Side-chain swaps in a minibinder against TusA

The target was the bacterial sulfurtransferase TusA.

Target sequence: MKIDQTIDIEKEHRSMKIDQTIDCIGVFCPMPIIKTKLALDVMKSGEVLEILADDAGFEKDLPAWCSSSGEKFIEIKKEGSTIKGYVMKK

Starting minibinder: SRMKYYVLKKRKDKSLAFFIINMAVGKMSEKLKKIAEELEEAGFDFIENGSEEGKEEALRLIEELMEKVRDSPSLQNSLEFIKELLELN

Co-folded model of the target and the binder:
């Protein structure tokens, strides 16, 4: 049995369309999550929100809040001290 | 500019702040989780019902948590935010 189709996953050009970006640099818990919720409240189902943050707690708070609130967590990307969160409005 | 984005005007958003603080503190230890749950409940009671007892209890619990998480600057800042939210209302 071989499972070679899952080993060298070529980079599909999954360019995620970012519908809104909010800047939470310099903002501490709970505000990055509150601003995320407020942004999602005015977005359409299926749209993607990007959140820029540098509070270390955000990396764990965002997926936890998405699980609790029912919004769809996509991923966290880290670029230096900047944490980029991605959430899809359900 | 940036201060405009921090002002919480709706009761539900103020209440969410207490929920998120409870979530963040509760991850640190089971002992702190109980204190954070009491803080959330007291904060809800003040924000939703205008309970001055809730406000006073929330302020006491904030001071207790600040002592217990003294080694976390992020949580110190978060608790200061909640304290200001209570004192400005």
């Amino acid at each position: 049995m071989k499972i070679d189709q899952t080993i060298d996953i070529e980079k599909e050009h999954r360019s995620m369309k970012i519908d809104q970006t909010i800047d939470c640099i310099g903002v501490f818990c709970p505000m990055p999550i509150i601003k995320t919720k407020l942004a999602l409240d005015v977005m359409k189902s299926g749209e993607v929100l990007e959140i820029l943050a540098d509070d270390a707690g955000f990396e764990k708070d965002l997926p936890a809040w998405c699980s609790s609130s029912g919004e769809k967590f996509i991923e966290i990307k880290k670029e230096g001290s900047t944490i980029k969160g991605y959430v899809m409005k359900k | 500019s940036r201060m405009k984005y921090y002002v919480l005007k709706k009761r539900k958003d103020k209440s969410l702040a207490f929920f998120i603080i409870n979530m963040a503190v509760g991850k640190m230890s089971e002992k702190l989780k109980k204190i954070a749950e009491e803080l959330e409940e007291a904060g809800f009671d003040f924000i939703e019902n205008g309970s001055e007892e809730g406000k006073e209890e929330a302020l006491r619990l904030i001071e207790e948590l600040m002592e217990k998480v003294r080694d976390s600057p992020s949580l110190q800042n978060s608790l200061e935010f909640i304290k200001e939210l209570l004192e400005l209302n």

Every structure and every verdict on binding here came from prediction, with nothing measured.

The first step, F81->Q in the binder's helix 4, was predicted to impair binding relative to the reference, meaning the best design so far, here the starting one. F81 had rested against target P30 and M31, and with glutamine no reliable binding pose emerged. A polar amide was probably a poor substitute for a ring on that nonpolar surface.

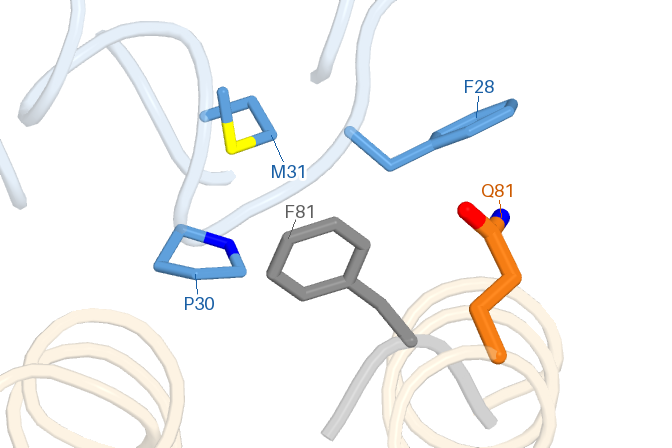
F81->Q overlaid on the reference pose near target P30 and M31, with the old side chain gray, the new one orange and target residues blue. Here and below, any dashes link polar atoms that lie close in one sampled model; the text follows the consensus of the predictions, so the two can differ.

With I82->N, one position along, computed binding went down. I82 had made no consistent contact with TusA, so contacts did not explain why the variant could not be placed with confidence. The isoleucine may have supported the binder's own fold.

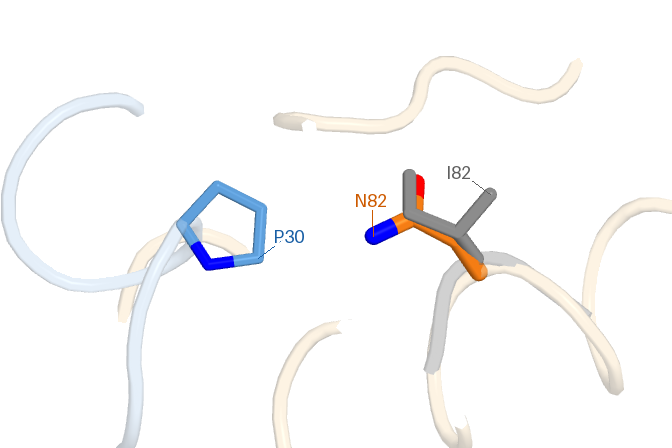
I82->N overlaid on the reference pose, with target P30.

S74->R, also in helix 4, was predicted to destabilize the complex. The serine had formed a hydrogen bond with target D55, whereas arginine left the pose uncertain. Although its charge complemented aspartate, arginine may have been too large for the site.

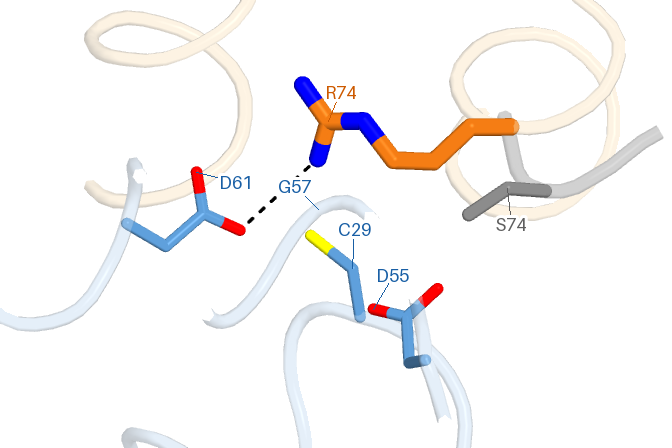
S74->R with target C29, D55, G57 and D61.

The next step combined I20->L + K27->R + M28->Y in helix 1, and computed binding rose sharply, making this the reference. L20 kept the isoleucine's contacts with target P30 and I33 and also reached D61. R27 preserved the salt bridge to target D61 but lacked the lysine's hydrogen bond to the backbone of target K60. Neither residue at position 28 touched TusA consistently, and binder L16 and M23 lost contact with target K37 and A64, respectively. Leucine's shape or arginine's broad charged group may have fitted better, but no swap could be credited alone.

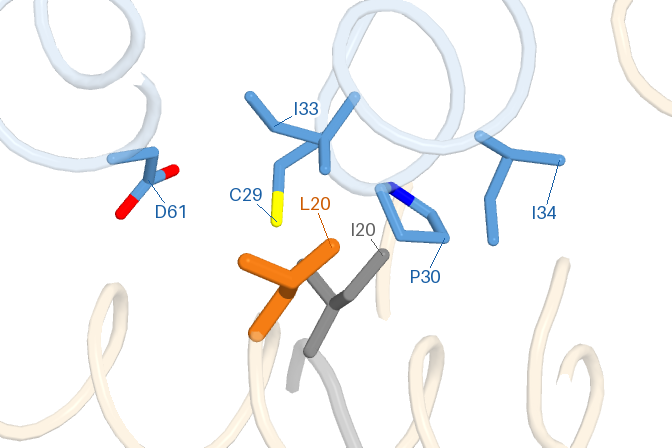
I20->L with target P30, I33 and D61.

L20->V + I21->F + Q76->M was predicted to impair binding severely. In helix 1, the shorter V20 still met target P30 and I33 but no longer D61, and F21 traded the isoleucine's packing against target P30 for a glancing contact with C29. Position 76 in helix 4 had no stable target partner before or after. The binder shifted, and its L16 lost contact with target W65. Shrinking one side chain while enlarging its neighbor plausibly spoiled the fit, though the effects were not separated.

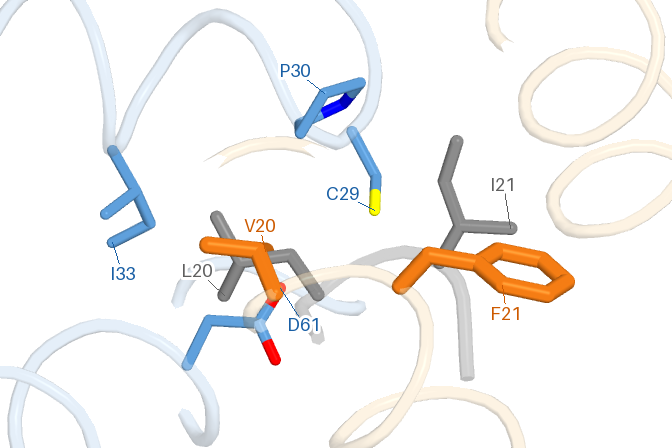
L20->V + I21->F with target C29, P30, I33 and D61.

K12->E in helix 1 was predicted to improve binding and was carried forward into the reference. The lysine had placed a positive charge near target K37. Glutamate lay against that residue and formed a salt bridge with it. Turning repulsion into attraction likely explained the gain, even though binder K10 now came close to the same target lysine.

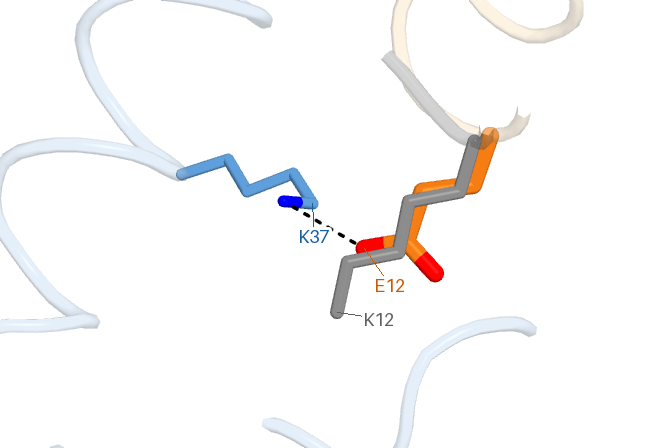
K12->E with target K37.

Another charge reversal, R27->D, lowered computed binding. In the reference, R27 lay against target G57 and paired with D61. Aspartate formed a salt bridge with target K60 instead, which apparently did not make up for the contacts of the longer, positive side chain.

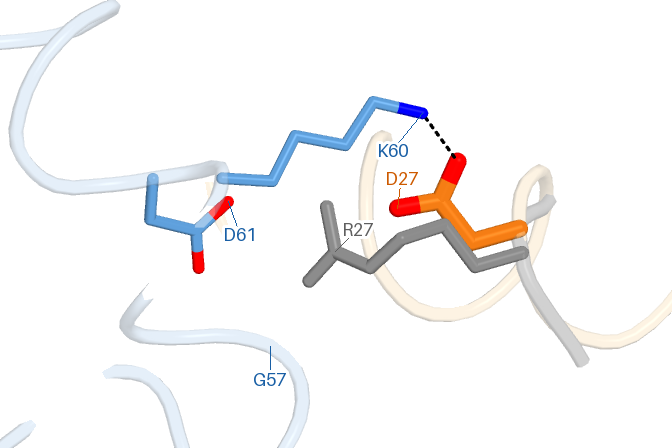
R27->D with target G57, K60 and D61.

S78->R in helix 4 was predicted to destabilize the complex greatly. Serine had made a hydrogen bond to the backbone of target C29. Arginine instead leaned on C29, bonded to the backbone of target G57 and formed a salt bridge with D61. The binder moved: its F19 met target S68, its K10 left target K37, and its N77 lost target F28. The new contacts seemed to come at the cost of a better overall fit.

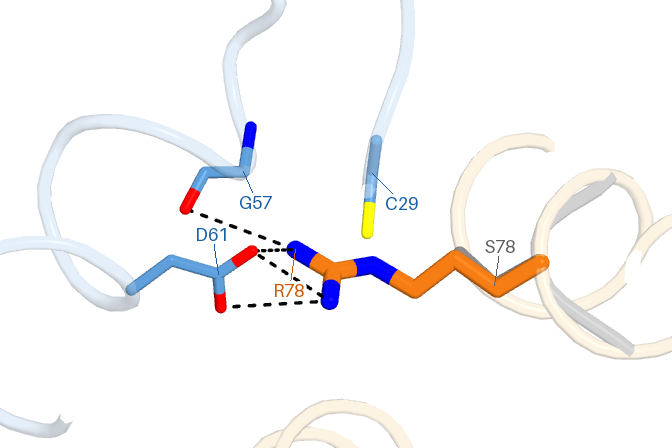
S78->R with target C29, G57 and D61, the earlier binder overlaid on the new pose.

After A17->L + R27->Q + F81->L, computed binding fell steeply, and no dependable pose was found. Binder A17 and F81 had both contacted target P30, with F81 also covering M31, while R27 had paired with target D61. Crowding at position 17, the missing charge or the missing ring could each have contributed.

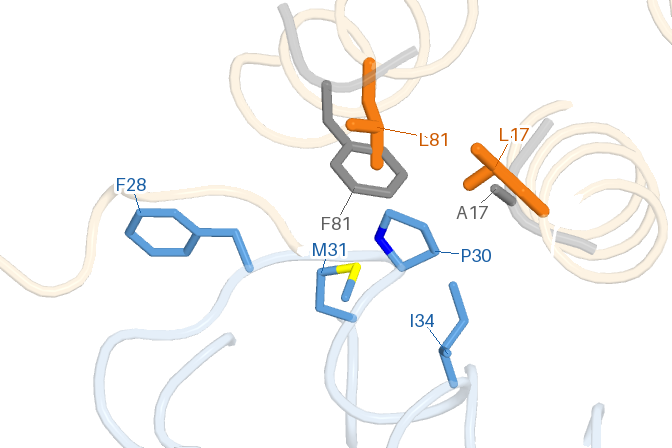
A17->L + F81->L with target F28, P30, M31 and I34.

The helix 1 swaps L16->V + L20->E + R27->P were predicted to impair binding heavily. The original residues had engaged target P30, I33, G57, D61 and W65, and the variant had no trustworthy placement. Valine shortened a nonpolar side chain, glutamate put a negative charge where leucine had touched target D61, and proline both removed a positive charge and risked breaking the helix. Their shares of the loss remained unknown.

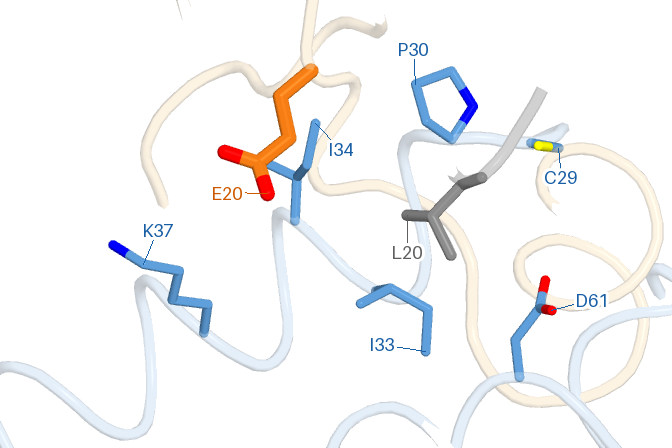
L20->E overlaid on the reference pose, with target P30, I33 and D61.

Y6->F, in a binder loop, left computed binding essentially unchanged, so the reference kept tyrosine. Y6 had only grazed target M31, whereas phenylalanine settled against M31 and L38. Extra nonpolar contact at this position brought no evident benefit.

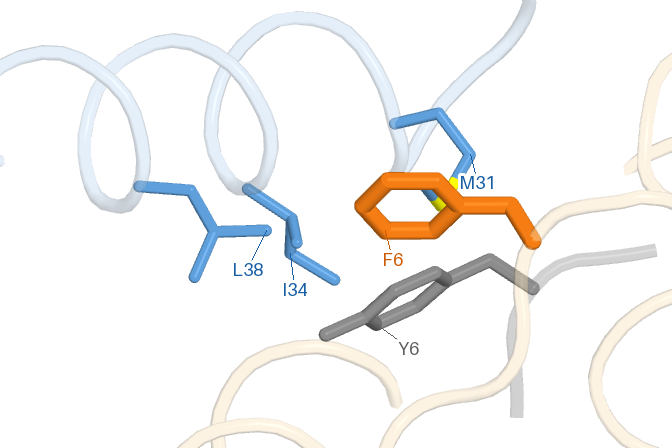
Y6->F with target M31, I34 and L38.

Computed binding dropped markedly with L16->H in helix 1. Leucine had packed against target W65, but histidine merely brushed it, and the salt bridge from binder E12 to target K37 disappeared too. The more polar ring probably suited the tryptophan poorly and unsettled the neighboring turn of the helix.

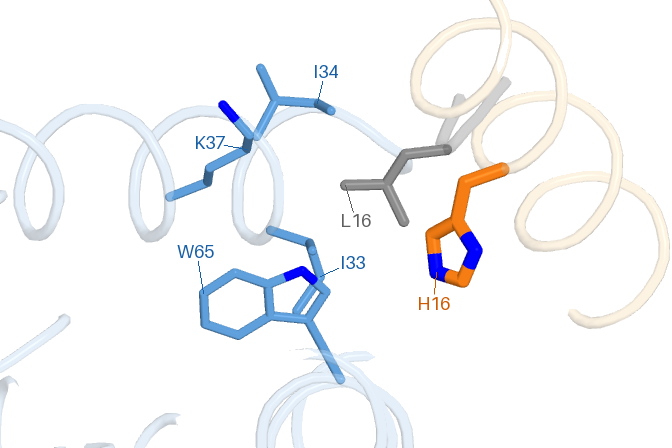
L16->H with target I33, I34, K37 and W65.

A24->P was predicted to destabilize the complex severely. Alanine had made only a faint contact with target C29, yet with proline the pose became unreliable. The likelier cause lay in the backbone, since proline lacks the amide hydrogen needed to continue the hydrogen bonding of helix 1.

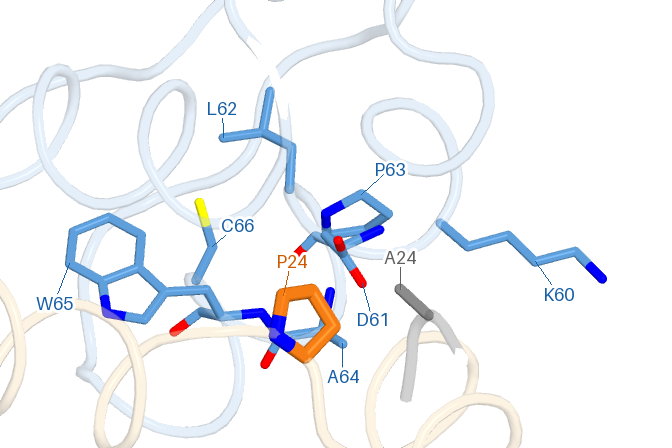
A24->P overlaid on the reference pose, with target K60 through C66.

S78->A sent computed binding far down. Removing the hydroxyl eliminated the hydrogen bond to the backbone of target C29 and left only a slight touch. Both a larger and a smaller replacement had now lost that bond and fared much worse, suggesting that the bond itself mattered.

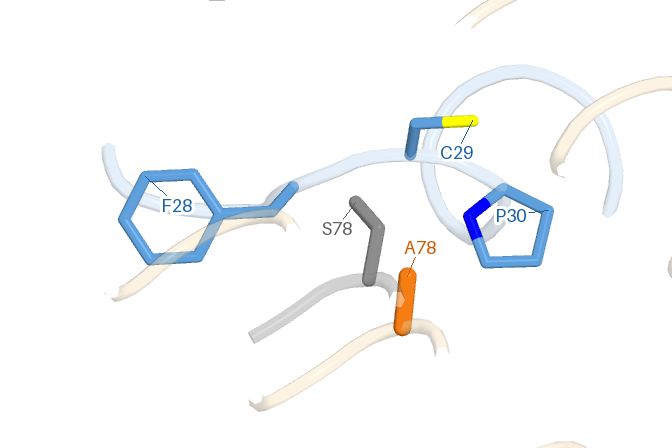
S78->A with target F28, C29 and P30.

Together, A17->Y + R27->H + S74->V were predicted to impair binding greatly, and they yielded no credible pose. In the reference, A17 sat against target P30, R27 paired with target D61, and S74 touched target F28. Tyrosine may have been too bulky and the mostly neutral histidine a poor partner for aspartate, but neither could be separated from the effect of valine.

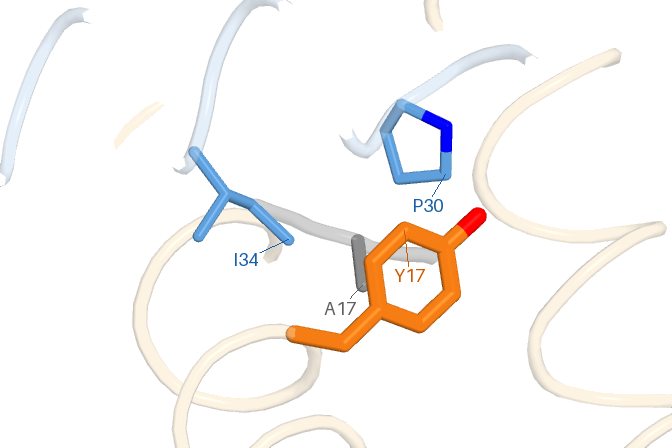
A17->Y with target P30 and I34.

S29->A + E37->D + L85->I made little difference to computed binding and was not kept. These binder positions, in a loop, helix 2 and helix 4 respectively, had no persistent target contacts before or after, consistent with their tolerance of mild swaps.

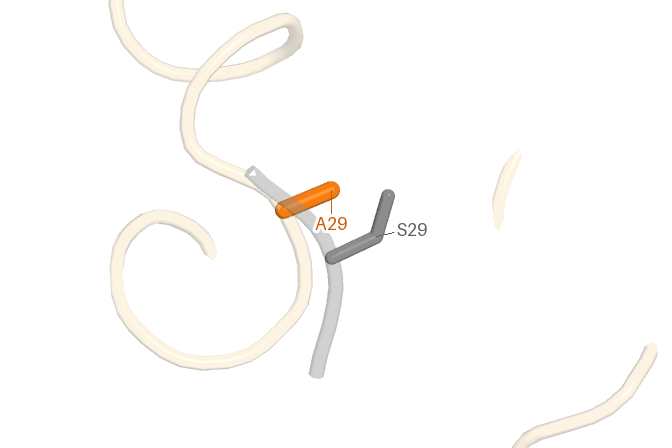
S29->A, with no target residue near enough to be drawn.

The best design overall carried K12->E + I20->L + K27->R + M28->Y and was predicted to bind far better than the start, with a confidently modelled interface.

Final minibinder: SRMKYYVLKKREDKSLAFFLINMAVGRYSEKLKKIAEELEEAGFDFIENGSEEGKEEALRLIEELMEKVRDSPSLQNSLEFIKELLELN

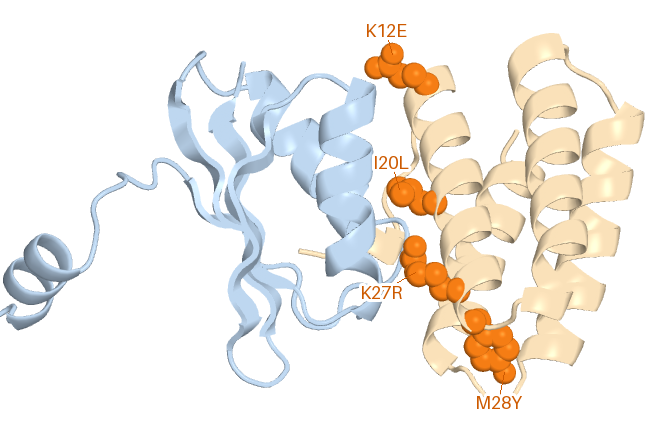
The final complex, with TusA pale blue, the binder pale orange and side chains that differ from the start as orange spheres.

The predictions favored a binder that covered TusA's nonpolar surface with helices 1 and 4. In helix 1, that meant leucine at 16 against target W65, leucine at 20 against target P30 and I33, and a small A17 and an aliphatic I21 beside target P30. In helix 4, it meant an aromatic F81 over target P30 and M31, serine at 78 bonded to the backbone of target C29, and the compact, polar S74 and N77 beside target F28. Around this core, the favored charges complemented the target's: binder E12 and D13 faced target K37, and binder R27 faced target D61.

The predictions disfavored polar replacements at binder positions 16, 81 and 82, arginine at 74 or 78, loss of the hydroxyl at 78, a negative charge at 27, and proline within helix 1. Added contacts were no guarantee of better computed binding, particularly when they displaced existing ones.